The target is the ThiamineS protein from Thermincola.

Target sequence: MTIGKVTVYFCPPLNSITKKEKLDIPVEENIKLIDLEEHLIKQFPALANLSIKHIYYVIGDKSVSNREFLINAGEKVKLLFPMYGG

Starting minibinder sequence: SDEEADEAAEEIPEAYRESLRDIAETAEDPERAIRKFQKLADEAFAYGVYNKTDKSDEEVVEELEREYGIELSDRNKRKLERLVSVFKRYLAAQ

Predicted complex (target, then binder):
């Protein structure tokens, strides 16, 4: 039995908040974006100090805002704070 | 308030871009100066997220310089202090 993973990348300045460049989350088949978000806030409570509308999720080549979006095992998710840095 | 948060959010990219442009135009070694500035800016934002504190902008920058062993020119230190004030406004509005 093999459990897959979703890899989350924390783009600056988020990586300075989490103290990680990336995080692997074990996933059997998929995870909803809303559940991933809850997992990240639980693990990194400091992220809750930022406005949720200012954190963007990029999966593959596209920005995703649908909280019901299914992220498959093997996919990479970038977290961005695009107002930062210009 | 949502209005204050949105206004502060618009200020961050403006202040940050202005600082980087100035460093690129004035620093003797722009690539290195920009890397130092960006590193401390990242850590200053993270510091504000964890520490909604009464420390002055100058104190925050000086502590980060010591912690990370990075010295900014007086010019760039003042720019970072200004950026820290913008970060604080954004974070306080959350």
């Amino acid at each position: 039995m093999t459990i897959g993973k979703v890899t989350v990348y924390f783009c600056p300045p988020l990586n300075s908040i989490t103290k990680k460049e990336k995080l692997d989350i074990p996933v059997e088949e998929n995870i909803k974006l809303i559940d991933l978000e809850e997992h990240l806030i639980k693990q990194f409570p400091a992220l809750a100090n930022l406005s949720i509308k200012h954190i963007y999720y990029v999966i593959g080549d596209k920005s995703v805002s649908n909280r019901e979006f299914l992220i498959n095992a093997g996919e990479k998710v970038k977290l961005l704070f695009p107002m930062y840095g210009g | 308030s949502d209005e204050e948060a949105d206004e502060a959010a618009e200020e961050i990219p403006e202040a940050y871009r202005e600082s980087l442009r100035d460093i690129a135009e004035t620093a003797e070694d722009p690539e290195r100066a920009i890397r130092k500035f960006q590193k401390l800016a990242d850590e200053a934002f993270a510091y504000g997220v964890y520490n909604k504190t009464d420390k002055s902008d100058e104190e925050v920058v000086e502590e980060l310089e010591r912690e990370y062993g990075i010295e900014l020119s007086d010019r760039n230190k003042r720019k970072l202090e200004r950026l820290v004030s913008v970060f604080k406004r954004y974070l306080a509005a959350q």

All structures and changes in binding described here are computed, not measured.

The first trial is A9L, in helix 1 of the binder, where alanine rests against target M83. Compared with the starting design, the change is predicted to strengthen binding greatly. L9 reaches target H54, F81 and P82, and the larger hydrophobic side chain probably fills space that alanine leaves open. The surrounding contacts also shift. Binder P13 gains target G85, binder D42 gains target P13, and binder F45 gains target M83. Binder I12 and A41 lose contacts with target Y84, and binder Y16 leaves target G85. This variant becomes the reference, the best design so far, on which further changes are made.

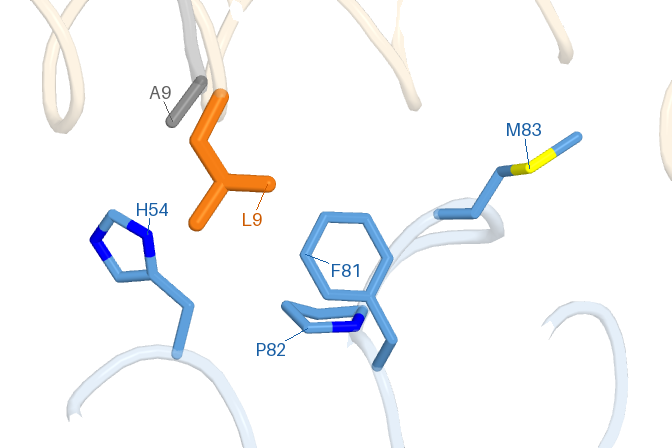
A9L beside target H54, F81, P82 and M83, with the old side chain in gray, the new one in orange and target residues in blue. Only one of the repeated predictions is pictured each time, with dashes for its possible hydrogen bonds; the text follows the consensus of the predictions, so the two can differ.

Consider next D42V, in helix 2. The aspartate lies against target P13 and hydrogen bonds to target Y84. Predicted binding becomes much worse, and the variant cannot be placed on the target with confidence. Valine's side chain cannot form a hydrogen bond, and its branched shape is less suited to a helix, so either may contribute. D42 stays.

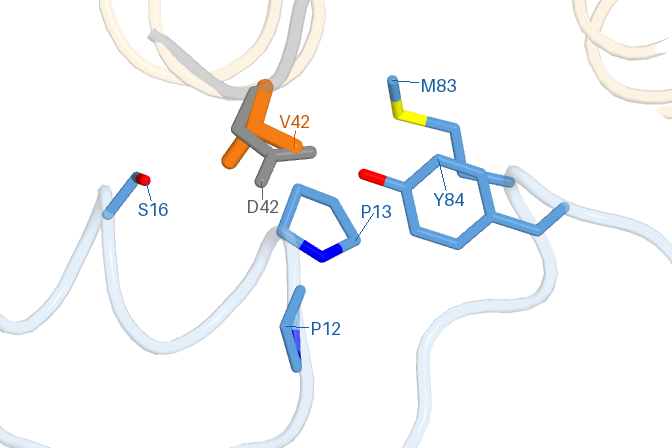
D42V laid onto the earlier design's pose, with target P12, P13, S16, M83 and Y84.

Y16S replaces a helix 1 tyrosine that leans on target Y84. Taken alone, this variant is expected to bind far less tightly than the reference. No reliable bound arrangement emerges. In this setting, serine may offer too little to make up for the lost aromatic contact, and the change is dropped.

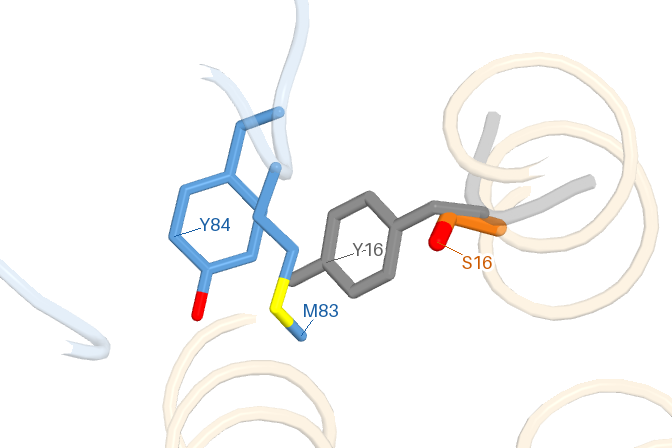
Y16S laid onto the earlier design's pose, with target M83 and Y84.

Near the start of helix 1, D2M replaces an aspartate that forms a salt bridge with target K53. The prediction classes it as strongly affinity-reducing. The variant's position on the target is uncertain, but a nonpolar side chain is plausibly a poor partner for the charged lysine. D2 is retained.

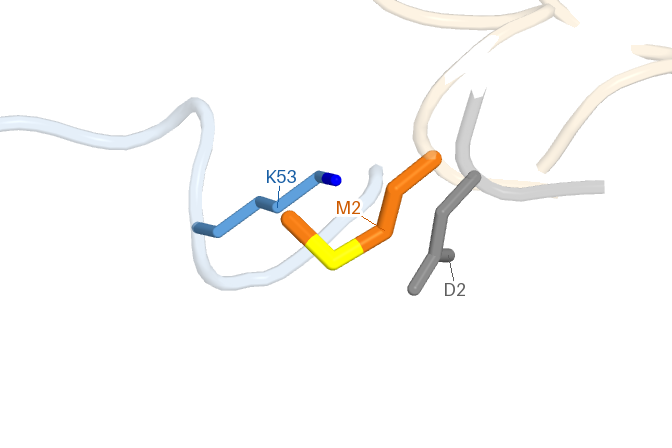
D2M laid onto the earlier design's pose, with target K53.

E65M lies in helix 3, where the glutamate makes no lasting contact with the target. Against the reference, it roughly ties on predicted affinity. Methionine also stays clear of the target, which probably explains the indifference, although binder Y16 picks up a contact with target M83. The reference is unchanged.

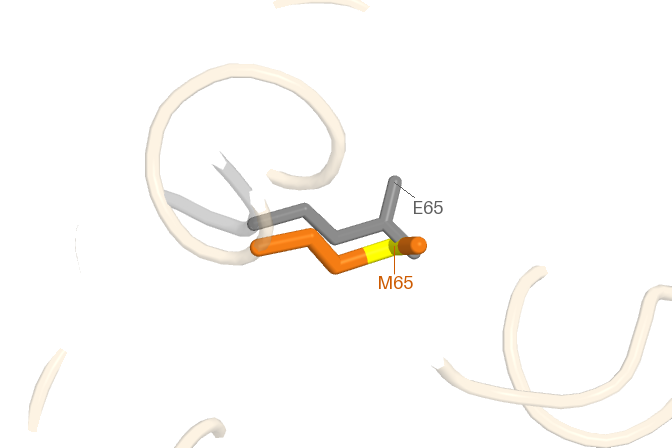
E65M, with no target residue close enough to be drawn.

In helix 4, Y90M replaces a tyrosine that hydrogen bonds to target H54 and presses against both H54 and F81. The change is predicted to weaken binding sharply. M90 keeps only the F81 contact, and binder D6 also loses its hydrogen bond to target H54. Tyrosine seems to suit this site because it supplies both a flat ring and a polar tip, and methionine has neither. Y90 stays.

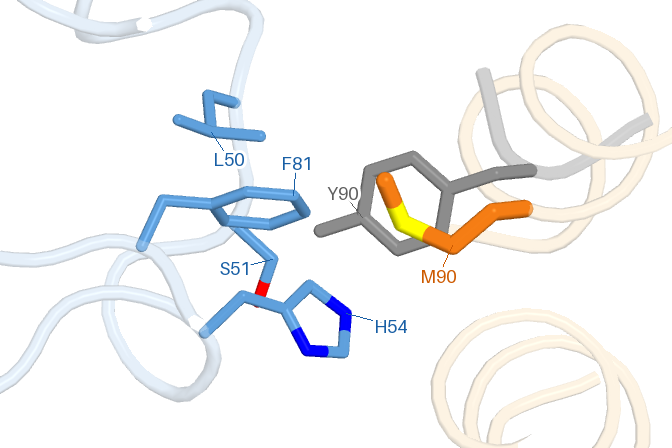
Y90M with target L50, S51, H54 and F81.

Now consider F45Y, in helix 2. The phenylalanine sits among target P13, I17, L50, F81 and M83. Modelled binding worsens greatly, with no dependable placement of the binder. Tyrosine adds only a hydroxyl, but in such a hydrophobic pocket that group probably lacks room or a hydrogen-bonding partner. F45 is kept.

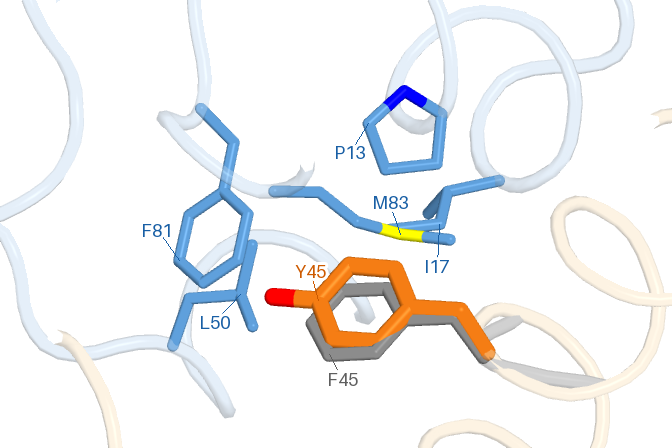
F45Y laid onto the earlier design's pose, with target P13, I17, L50, F81 and M83.

I12F changes a helix 1 isoleucine that touches target M83. This variant is expected to bind much less tightly than the reference. Yet F12 touches both M83 and Y84 of the target, and binder Y90 gains a hydrogen bond to the backbone of target S51. The contacts do not explain the loss, though a rigid ring may fit awkwardly here. The change is set aside.

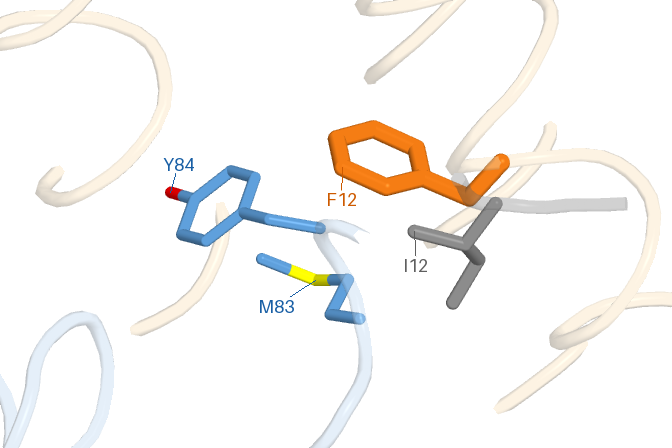
I12F with target M83 and Y84.

One residue along, P13Q replaces a binder proline that lies against target Y84 and G85. It is classed as affinity-enhancing in the prediction. Q13 keeps the G85 contact and hydrogen bonds to the backbone of target P82. Binder D2 also gains a backbone hydrogen bond with target K53, and binder Y90 bonds to the backbone of target S51. Glutamine's amide can pair with exposed loop backbone as proline cannot, and removing proline may also ease the helix. This variant, carrying A9L and P13Q, is the new reference.

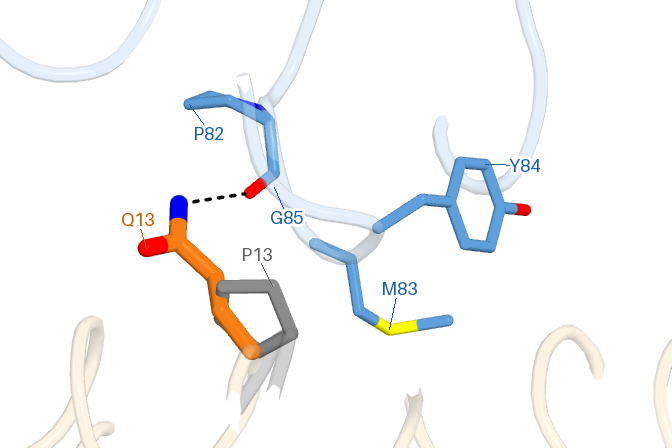
P13Q with target P82, M83, Y84 and G85.

I12M returns to the isoleucine that touches target M83. The variant and the reference come out about level in predicted affinity. M12 keeps that contact, while binder D2 loses its backbone hydrogen bond with target K53. A flexible hydrophobic chain apparently fits where the phenylalanine ring does not, but it offers no advantage, so I12 remains.

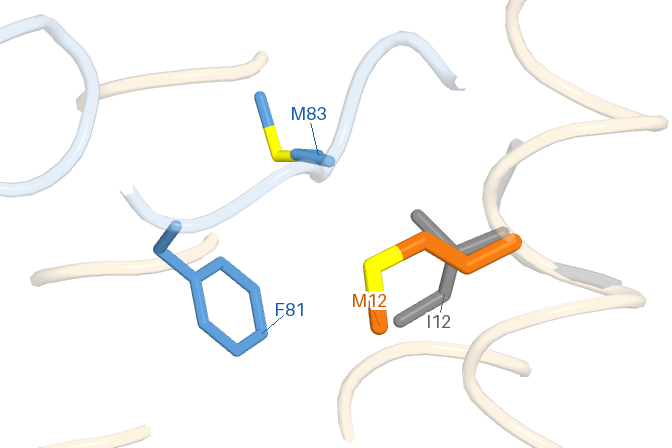
I12M with target F81 and M83.

D2E lengthens the aspartate that now rests against target K53 and shares a backbone hydrogen bond with it. The change is predicted to leave binding about the same. E2 still touches the lysine and forms a salt bridge in place of the hydrogen bond. One polar interaction seems to substitute for another, and D2 stays.

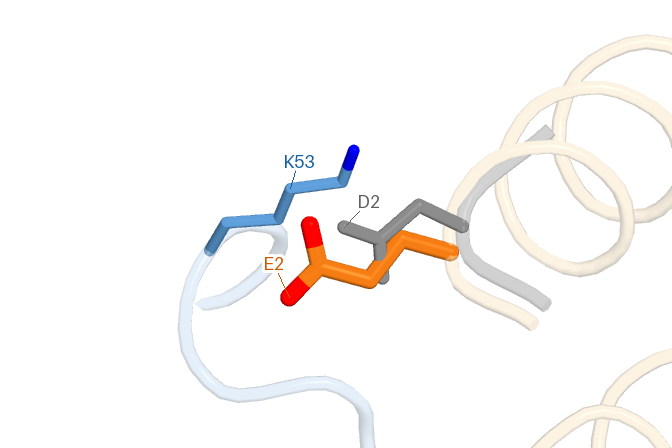
D2E with target K53.

Consider Q38M, at a helix 2 glutamine that has no persistent contact with the target. It leaves computed binding essentially alone. Methionine does not engage the target either, so its greater hydrophobicity presumably has nothing to act on. The change is not kept.

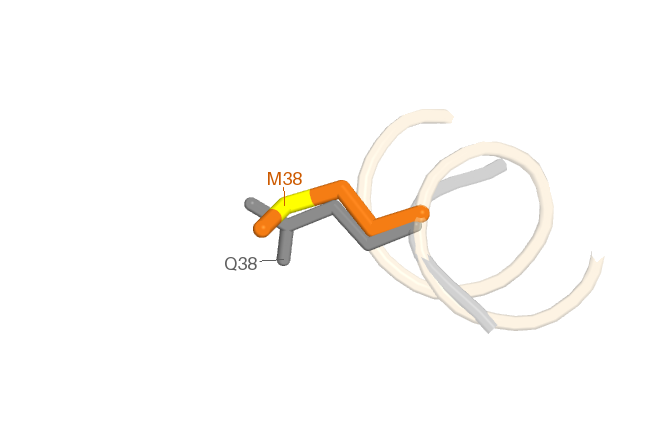
Q38M, with no target residue close enough to be drawn.

D2N removes the charge from the aspartate that touches target K53 and makes a backbone hydrogen bond with it. This variant is expected to bind about as tightly as the reference. N2 preserves both interactions. Together with D2E and D2M, this suggests that polarity matters more here than negative charge, although methionine is tested only on an earlier reference. D2 is retained.

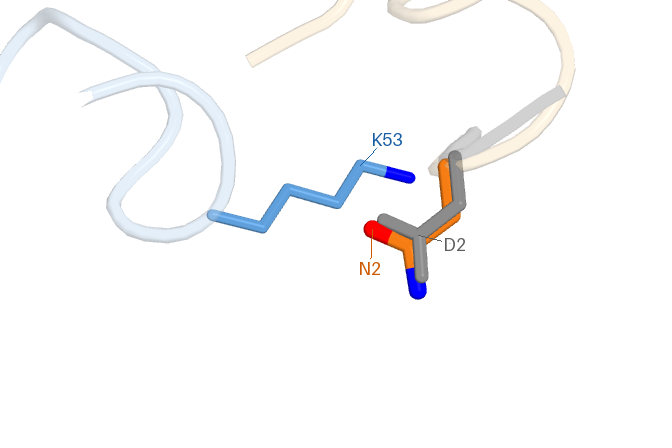
D2N with target K53.

Y16S is now tried on the reference that contains Q13, where the tyrosine still leans on target Y84. The predicted classification is affinity-enhancing. S16 of the binder keeps contact with Y84 and hydrogen bonds to the backbone of target M83. Binder L20 and Q38 both come to touch target Y84, with Q38 adding a backbone hydrogen bond, while binder L9 loses target P82.

The smaller side chain probably lets target Y84 settle between helices 1 and 2. The two Y16S variants differ only at binder position 13, so the benefit appears to depend on having glutamine there instead of proline. Y16S joins A9L and P13Q in the reference.

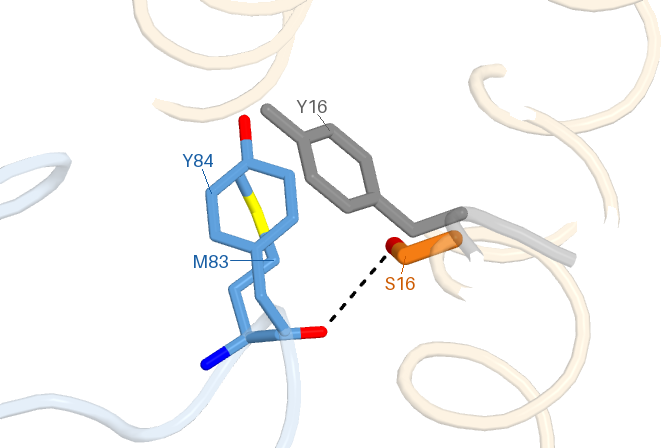
Y16S with target M83 and Y84.

Q38M is repeated in this setting, where the glutamine touches target Y84 and shares a backbone hydrogen bond with it. Against the reference, the variant roughly ties on predicted affinity. M38 keeps the contact but loses the hydrogen bond, which suggests that the bond contributes little or that methionine's packing offsets it. Q38 stays.

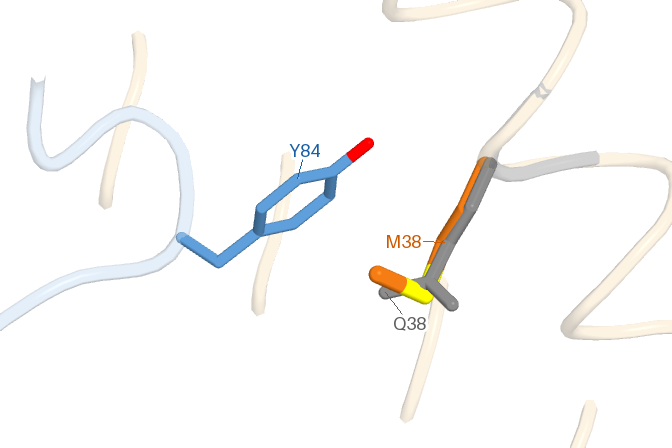
Q38M with target Y84.

E10R reverses the charge of a helix 1 residue that makes no sustained contact with the target. It is predicted to have little effect on binding. Arginine finds no steady partner on the target either, so the charge here probably matters little to the interface. E10 remains.

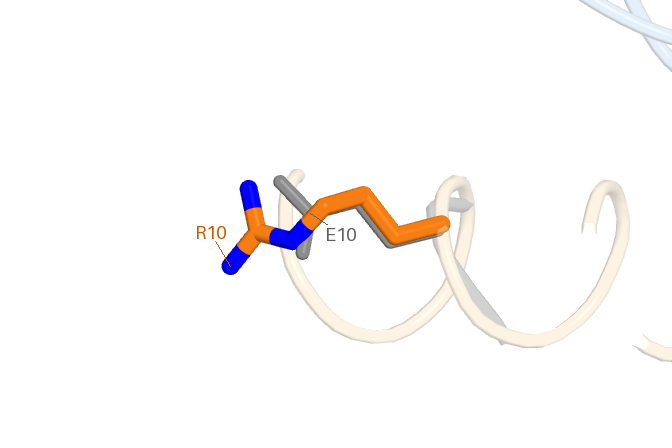
E10R, with no target residue close enough to be drawn.

Consider E65M once more, with the helix 3 glutamate still out of contact with the target. Modelled binding stays about where it is. M65 likewise makes no lasting contact, and although binder Q38 loses its backbone hydrogen bond with target Y84, this has no evident cost. The change is not carried forward.

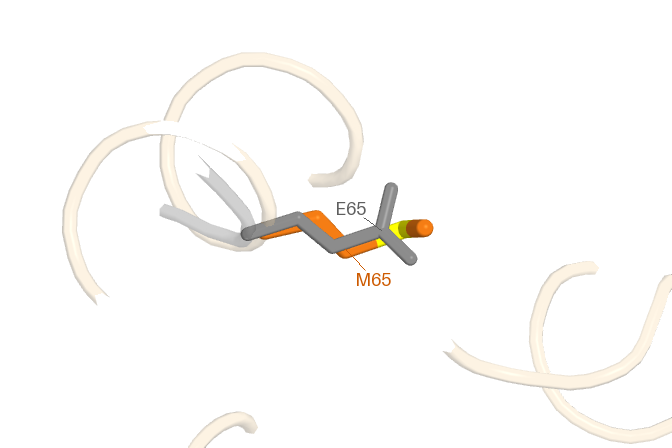
E65M, with no target residue near enough to appear.

The best design overall carries A9L, P13Q and Y16S. It has a confidently modelled interface and is predicted to bind far better than the starting design.

Final sequence: SDEEADEALEEIQEASRESLRDIAETAEDPERAIRKFQKLADEAFAYGVYNKTDKSDEEVVEELEREYGIELSDRNKRKLERLVSVFKRYLAAQ

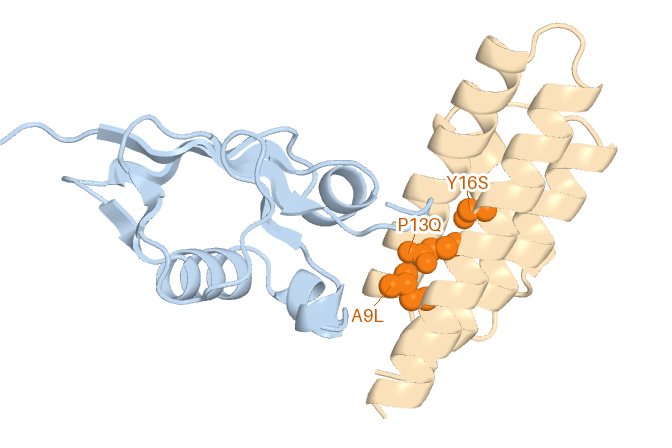
The final complex, with the target in pale blue, the binder in pale orange and the side chains that differ from the start as orange spheres.

For this target, the predictions favor a hydrophobic center with well-placed polar groups around it. Binder F45 fills the pocket formed by target P13, I17, L50, F81 and M83, and is best left without a hydroxyl. Leucine is preferred to alanine at binder position 9, where it reaches target H54 and F81. Position 12 accepts isoleucine or methionine against target M83, but disfavors phenylalanine. Binder A46, V49 and Y50 also cover target I17, though no trial tests them.

Along the target loop from P82 to G85, the predictions favor hydrogen bonds to the backbone, supplied by glutamine at binder position 13 and, once that is present, serine at 16. Aspartate is preferred to valine at binder position 42, where it bonds to target Y84. Binder position 90 favors tyrosine, which both packs and hydrogen bonds at target H54, and position 2 favors a polar residue beside target K53. The changes to avoid are nonpolar replacements at these polar contacts, and serine at 16 while proline remains at 13. The substitutions tried at binder positions 10, 38 and 65 offer no predicted gain.